# Mutating a minibinder against an FCD domain-containing protein from Micrococcaceae

Target sequence: MRRRLAIETYAAVQIDTQEETLTGLQSIVDQMRRAADVGVLQDVNELDLKFHELLVRSADSTHALQIWNNVQPRIRMQIYKLSARHSAIQDIPQEHQELVDAFRSNDKELIKERVKDHIIGSAQRLLSKENDSA

Starting binder: GKEEAKKALENKLLNYGNKYIALIKEQPDYLAEEAREALEDPEYFAEDLLDDIYDYYAEQDKGILTKEDAKEVFEKAKAKVVELSKKL

Co-folded model of the target and the binder:
Amino acid sequence: MRRRLAIETYAAVQIDTQEETLTGLQSIVDQMRRAADVGVLQDVNELDLKFHELLVRSADSTHALQIWNNVQPRIRMQIYKLSARHSAIQDIPQEHQELVDAFRSNDKELIKERVKDHIIGSAQRLLSKENDSA
Amino acid sequence: GKEEAKKALENKLLNYGNKYIALIKEQPDYLAEEAREALEDPEYFAEDLLDDIYDYYAEQDKGILTKEDAKEVFEKAKAKVVELSKKL
């Protein structure tokens, strides 16, 4: 996931105060929350992927998007694997709300830390739990 | 067949590797750390890079390619990416 981290961090620190992008990301989080409320995990997972795709598109870099798209099948597999390990399906939209809040802060060091925690840290914690998530 | 699956896997790995190296060259300020790591340890950089997609695409061919066949293709692609990364 190192390339995913590099590409998404590159996009996130350039998000600037692009209100249109931030509104689009928030809309996806709101949709994730609604899907989580009715228990449709597949919809949460597909919206998770769309969130990160929109983030990368906001960097307006053809090569960055091409690299991200090449790793997308692995990203999708990881999203599906990890979503089943959450204690509550609502944790997934909440994690993405925290990213949007960080992006709105325009604090580049905070943004880098939160993207790294989201992609690497949360995955490591979920995989190390050995819980039977349902 | 088998030879077609080997070529397809190799092409997927090389296209990915080439595109990332091209991105580093286009974004030298934002990806300076990536460039530095590639120059300091090109073998590790190339292996870590191709590992991004290798398991996924090797899994799709496992009915056609043995593990030994897929590893041979990976090492061949890695060697080519190593040569490219040395020029960053």

All structures and binding outcomes here come from prediction, not measurement.

## Binder helices 2 and 3, and target Arg3

Should I prioritize A32P when choosing which binders to make?

Result: No particular reason; predicted binding is unchanged. Binder position 32, in helix 2, has no lasting target contact as alanine or proline. The starting binder remains the working design.

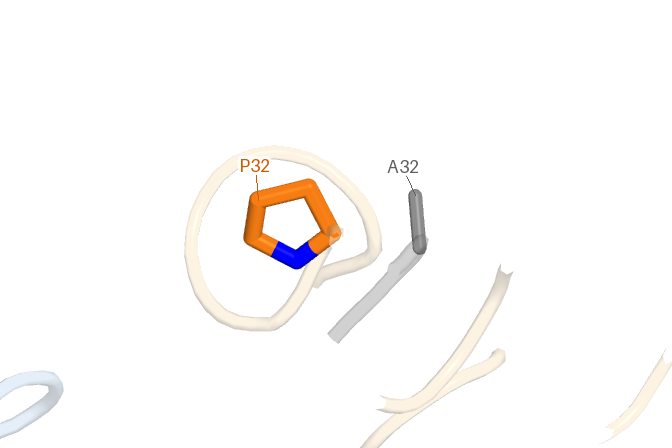
A32P, with no target residue near enough to draw; close-ups show the old side chain in gray, the new in orange and target residues in blue. Dashes in these pictures mark polar contacts in a single prediction; a bond that most other predictions lack is treated as absent in the text.

Is binding predicted to increase, decrease or stay unchanged with L49W?

Result: It decreases. Binder Leu49, in helix 3, rests against target Arg3. With tryptophan there, the complex cannot be modelled reliably, perhaps because the large ring does not fit.

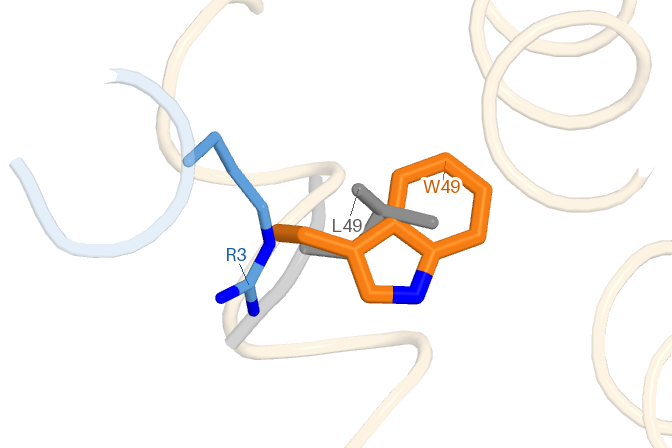
L49W beside target Arg3.

Should the L49F mutant bind worse than the working design?

Result: Yes, it is predicted to bind worse. Phenylalanine also leaves the binder's placement uncertain, suggesting that aromatic rings suit the space by target Arg3 poorly. Leu49 stays.

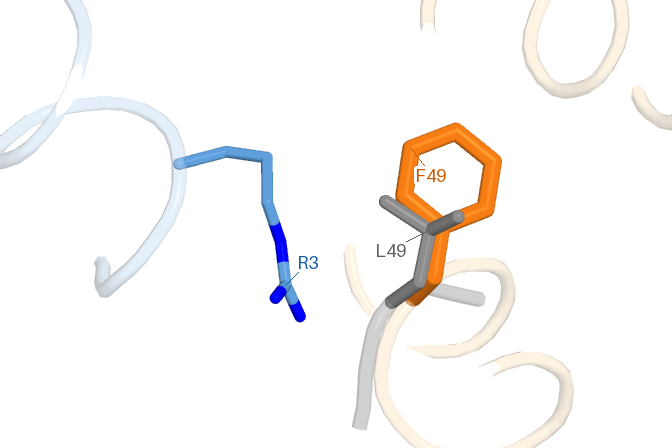
L49F beside target Arg3.

Does D48E make this a better binder?

Result: No, it is predicted to be no different. Binder Asp48, in helix 3, makes a salt bridge and a backbone hydrogen bond with target Arg3, which the longer glutamate only grazes. New packing elsewhere, including binder Ile53 on target Asn70, may compensate. Asp48 stays.

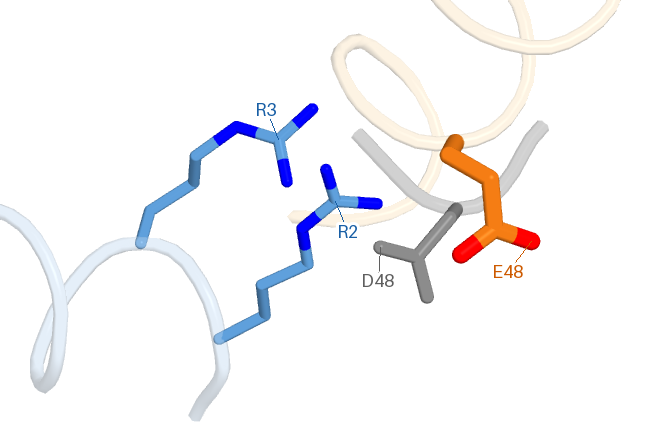
D48E with target Arg2 and Arg3.

## Binder helix 1 and the surface around target His63

Which binds more strongly, A22S or the working design?

Result: The mutant is predicted to be stronger. Alanine and serine at this helix 1 position both just brush target His63, so the local contact does not explain the gain. Elsewhere, binder Leu23, Tyr30 and Ile53 gain packing against target Tyr10, Val13 and Asn70, respectively. A22S joins the working design.

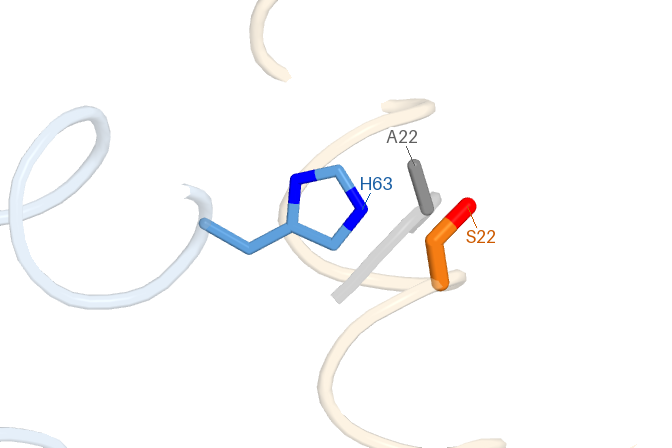
A22S beside target His63.

Should I prioritize L23R?

Result: No; predicted binding falls sharply. Binder Leu23, in helix 1, nestles against target Tyr10, His63 and Ala64, while the arginine mutant yields no dependable complex. A long, charged side chain probably cannot replace leucine's close, nonpolar fit. Leu23 stays.

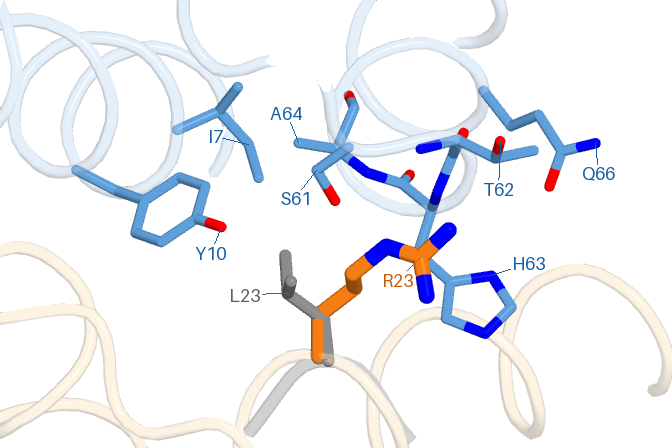
L23R laid onto the earlier design's pose, with target residues including Tyr10, His63 and Ala64.

How would you classify the effect of K19A on predicted binding?

Result: Greatly increased. Lysine and alanine at this helix 1 position both lie against target Gln66. Binder Tyr30 and Glu34 actually lose contacts, including the salt bridge from Glu34 to target Arg3, so the contacts do not account for the gain. Removing a long, flexible, charged side chain may let the helix settle more easily. K19A is carried forward.

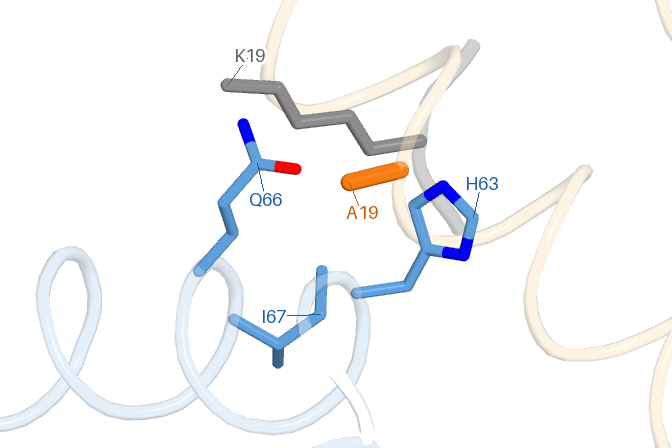
K19A with target His63, Gln66 and Ile67.

## The nonpolar contacts of binder helices 1 and 2

Should Y30L bind worse than the working design?

Result: No, it is expected to bind about the same. Binder Tyr30, in helix 2, covers target Tyr10 and Val13, and leucine covers both too. Nonpolar bulk seems sufficient here, without a ring or hydroxyl. The working design keeps Tyr30.

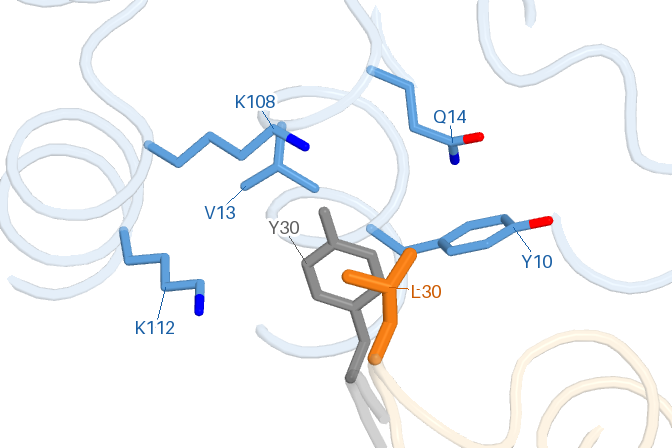
Y30L with target residues including Tyr10 and Val13.

Does Y16D make this a better binder?

Result: No, a much worse one in the prediction. Binder Tyr16, in helix 1, spreads across target Ile67, Asn70 and Val71. Aspartate hydrogen-bonds to target Gln66 and Asn70 but gives up Ile67 and Val71, and binder Ala19 loses its contact with Gln66. The new polar bonds apparently cannot make up for uncovering a hydrophobic patch. Tyr16 stays.

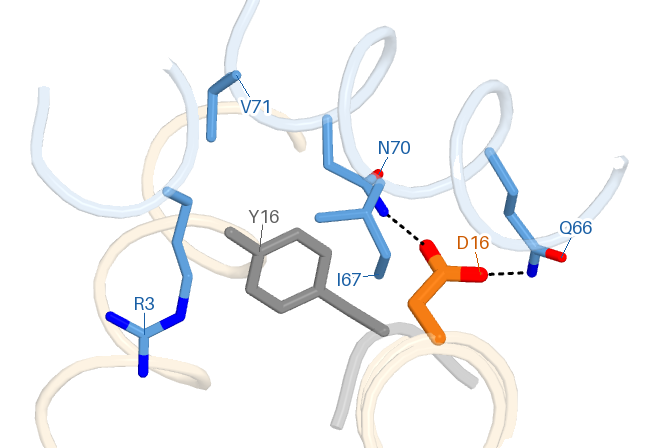
Y16D with target residues including Gln66, Ile67, Asn70 and Val71.

How does L23I rank against the working design?

Result: The working design is predicted to bind more strongly, and is kept. Binder Leu23 now sits against target Ala64; isoleucine touches both Ala64 and His63, so lost contact is not the explanation. Isoleucine branches closer to the backbone and may suit the helix or the site less well. Together with L23R, this suggests that leucine's shape matters as well as its nonpolar character.

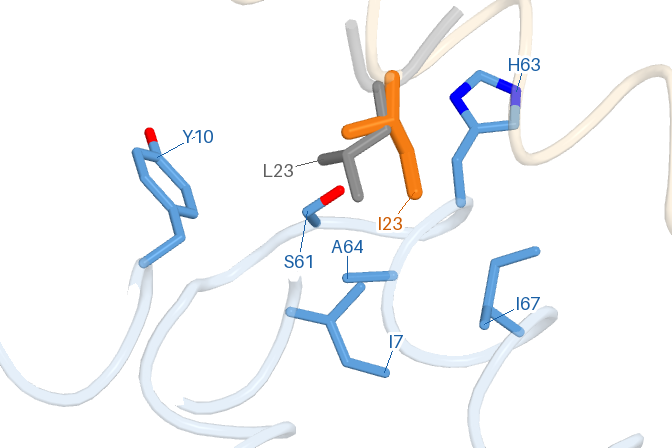
L23I with target residues including Tyr10, His63 and Ala64.

## Binder helix 4 and the charged contacts

Should I prioritize S85A?

Result: No particular reason; computed binding is unchanged. Neither serine nor alanine at binder position 85, in helix 4, keeps any contact with the target. Ser85 stays.

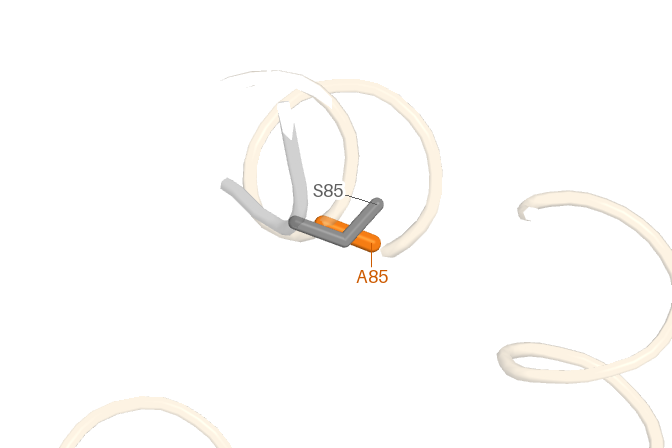
S85A, with no target residue near enough to draw.

Is predicted binding increased, decreased or unchanged by E37Q?

Result: Unchanged. Binder Glu37, in helix 2, forms a salt bridge with target Arg2, and glutamine substitutes a hydrogen bond. A neutral polar partner seems adequate here, though the working design retains Glu37.

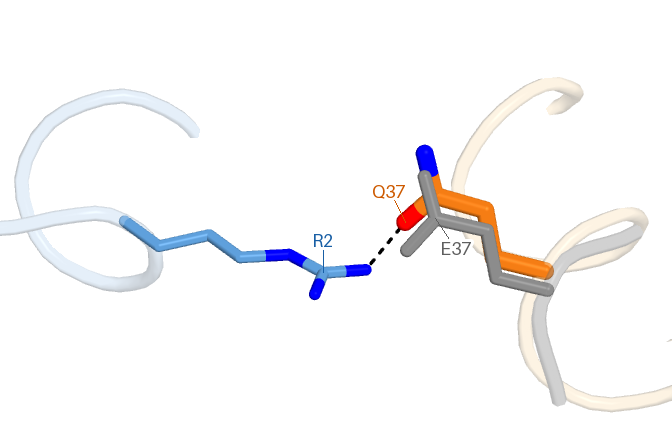
E37Q beside target Arg2.

Should the D52Q mutant bind worse than the working design?

Result: Yes, it is predicted to bind worse. Binder Asp52, in helix 3, has a salt bridge with target Arg3 and a backbone hydrogen bond with target Arg74. Glutamine keeps only the latter, and binder Asp48 also loses its backbone bond with Arg3. Although binder Glu34 picks up a salt bridge to Arg3, the charge at position 52 appears hard to replace. Asp52 stays.

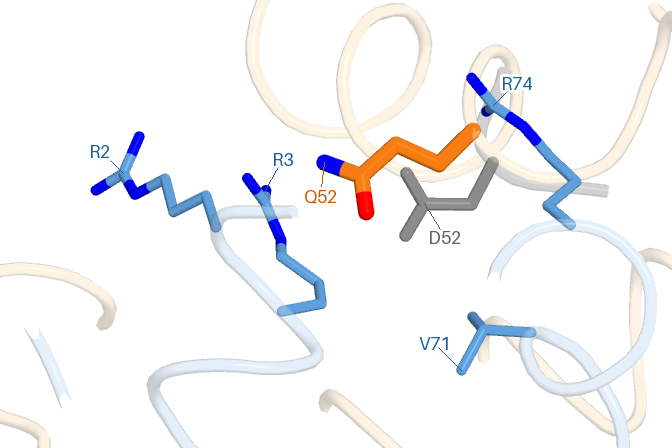
D52Q with target Arg2, Arg3, Val71 and Arg74.

## Binder helix 1 and the loop after it

Does E26Y make this a better binder?

Result: No, it is modelled as a worse one. Binder Glu26, in helix 1, both touches and hydrogen-bonds to target His63. Tyrosine keeps the contact but loses the bond, suggesting that this spot prefers a well-placed acceptor to aromatic bulk. Glu26 stays.

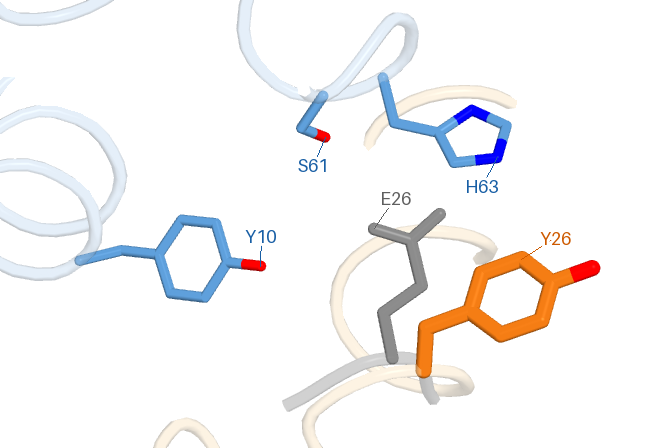
E26Y with target Tyr10, Ser61 and His63.

Which binds more strongly, A19S or the working design?

Result: Neither; they look equivalent in the prediction. Binder Ala19 rests on target Gln66, whereas serine hydrogen-bonds to it and touches target Ile67. The extra bond brings no clear benefit, so what both residues offer over lysine may be small size or the absence of charge. Ala19 stays.

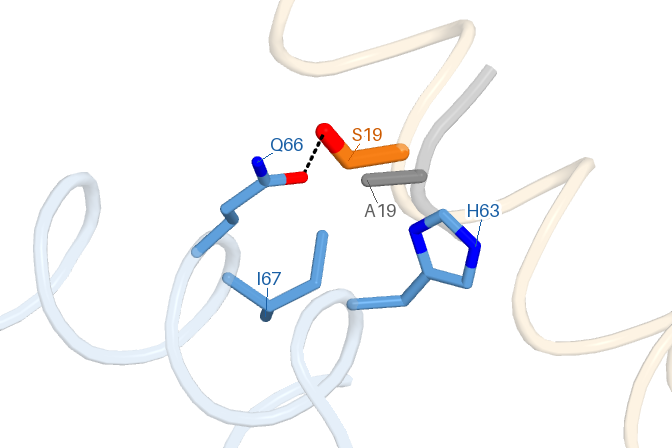
A19S with target His63, Gln66 and Ile67.

Should I prioritize Q27A?

Result: Yes; predicted binding rises. Binder Gln27, in the loop after helix 1, lies against target Tyr10 and hydrogen-bonds to it. Alanine keeps the packing, and binder Glu26 takes over as Tyr10's hydrogen-bond partner. The shorter side chain may make room for a more favorable pairing. Q27A joins the working design.

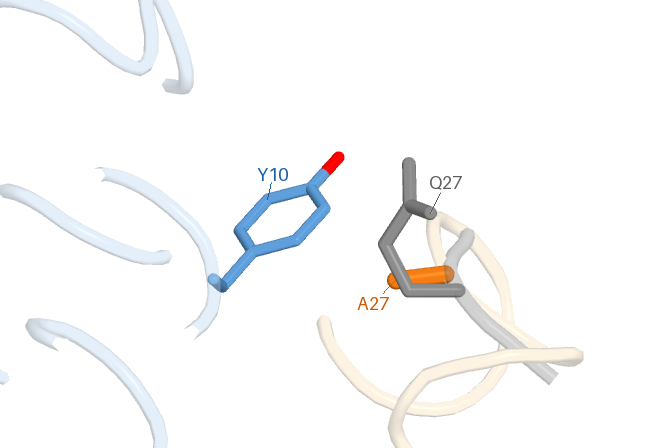
Q27A beside target Tyr10.

## Around target Arg2, Arg3 and His63

How would you classify the effect of L49Q on predicted binding?

Result: Decreased. Glutamine touches target Arg3 just as binder Leu49 does, but binder Tyr20, Leu23 and Tyr30 lose their packing against target Ala6, Ala64 and Val13, respectively. Since two aromatics and now a polar residue all fare worse, a medium-sized aliphatic side chain here may help seat the whole binder. Leu49 stays.

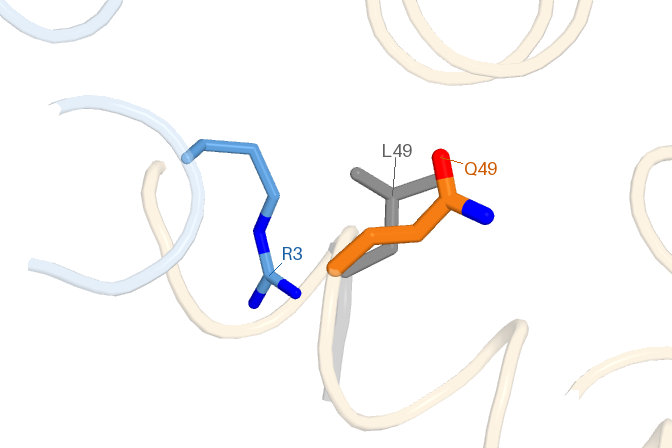
L49Q beside target Arg3.

Should E34D bind worse than the working design?

Result: No, it is expected to bind about the same. At binder position 34, in helix 2, glutamate and the shorter aspartate both form a salt bridge with target Arg2. Contacts shift elsewhere, but either length of acid seems to serve. Glu34 stays.

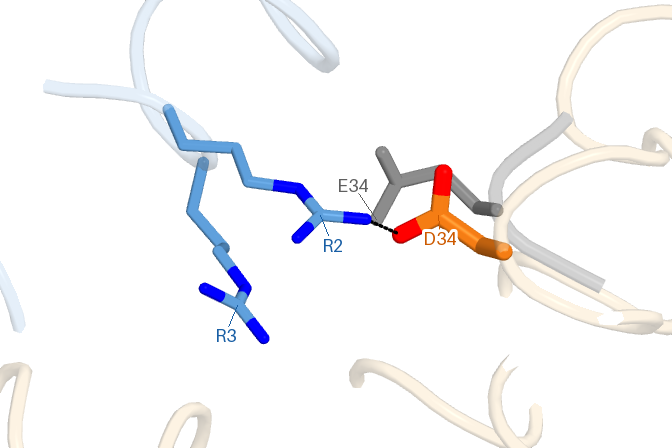
E34D with target Arg2 and Arg3.

Does S22Y make this a better binder?

Result: No, a worse one by prediction. Binder Ser22 now sits against target His63, as does tyrosine, so the contacts leave the drop unexplained. With serine outperforming both alanine and tyrosine, the position may prefer a side chain that is both small and polar. Ser22 stays.

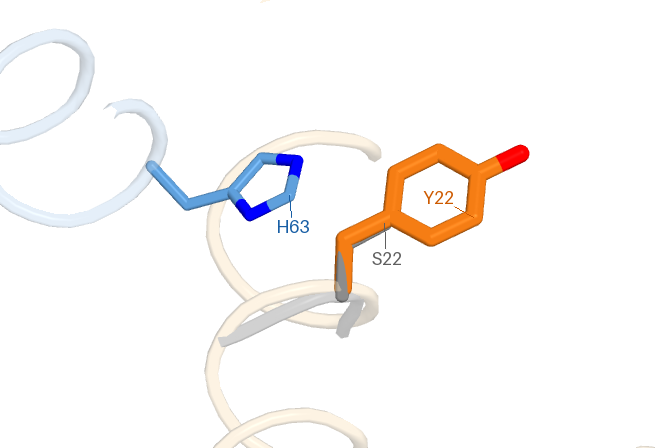
S22Y beside target His63.

## The whole interface

The best design overall is K19A/A22S/Q27A, with a confidently modelled interface and predicted binding far better than that of the starting binder.

Final binder: GKEEAKKALENKLLNYGNAYISLIKEAPDYLAEEAREALEDPEYFAEDLLDDIYDYYAEQDKGILTKEDAKEVFEKAKAKVVELSKKL

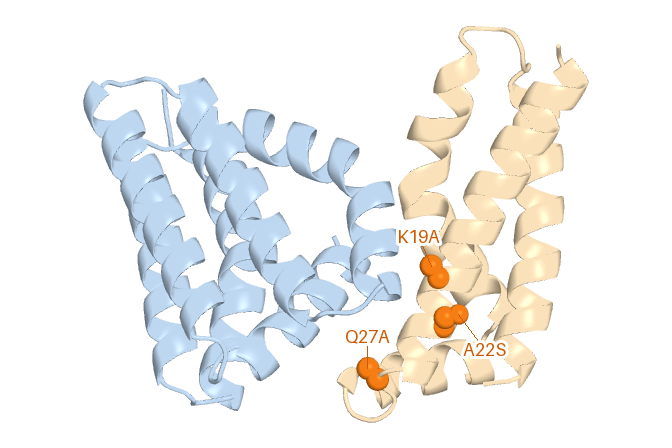
The final complex, with the target in pale blue, the binder in pale orange and the side chains that differ from the start as orange spheres.

The predictions favor three nonpolar anchors on the binder: Tyr16 across target Ile67, Asn70 and Val71; Leu23 against target Tyr10, His63 and Ala64; and Leu49 on target Arg3. They argue against aspartate at 16, arginine or even isoleucine at 23, and aromatics or glutamine at 49. Binder position 30 can cover target Tyr10 and Val13 with either tyrosine or leucine.

Among polar contacts, they favor keeping binder Asp52 paired with target Arg3, rather than neutralizing it to glutamine. They also prefer glutamate to tyrosine at binder position 26, where it ends up hydrogen-bonded to target Tyr10 and Ser61. The other partners of target Arg2 and Arg3 are more forgiving: binder positions 34 and 48 accept either acid, and 37 accepts glutamine.

Around these anchors, the predictions favor small binder side chains: alanine or serine at 19 by target Gln66, serine at 22 by target His63, and alanine at 27 by target Tyr10. The longer lysine at 19, tyrosine at 22 and glutamine at 27 are all predicted to bind less well and are best avoided.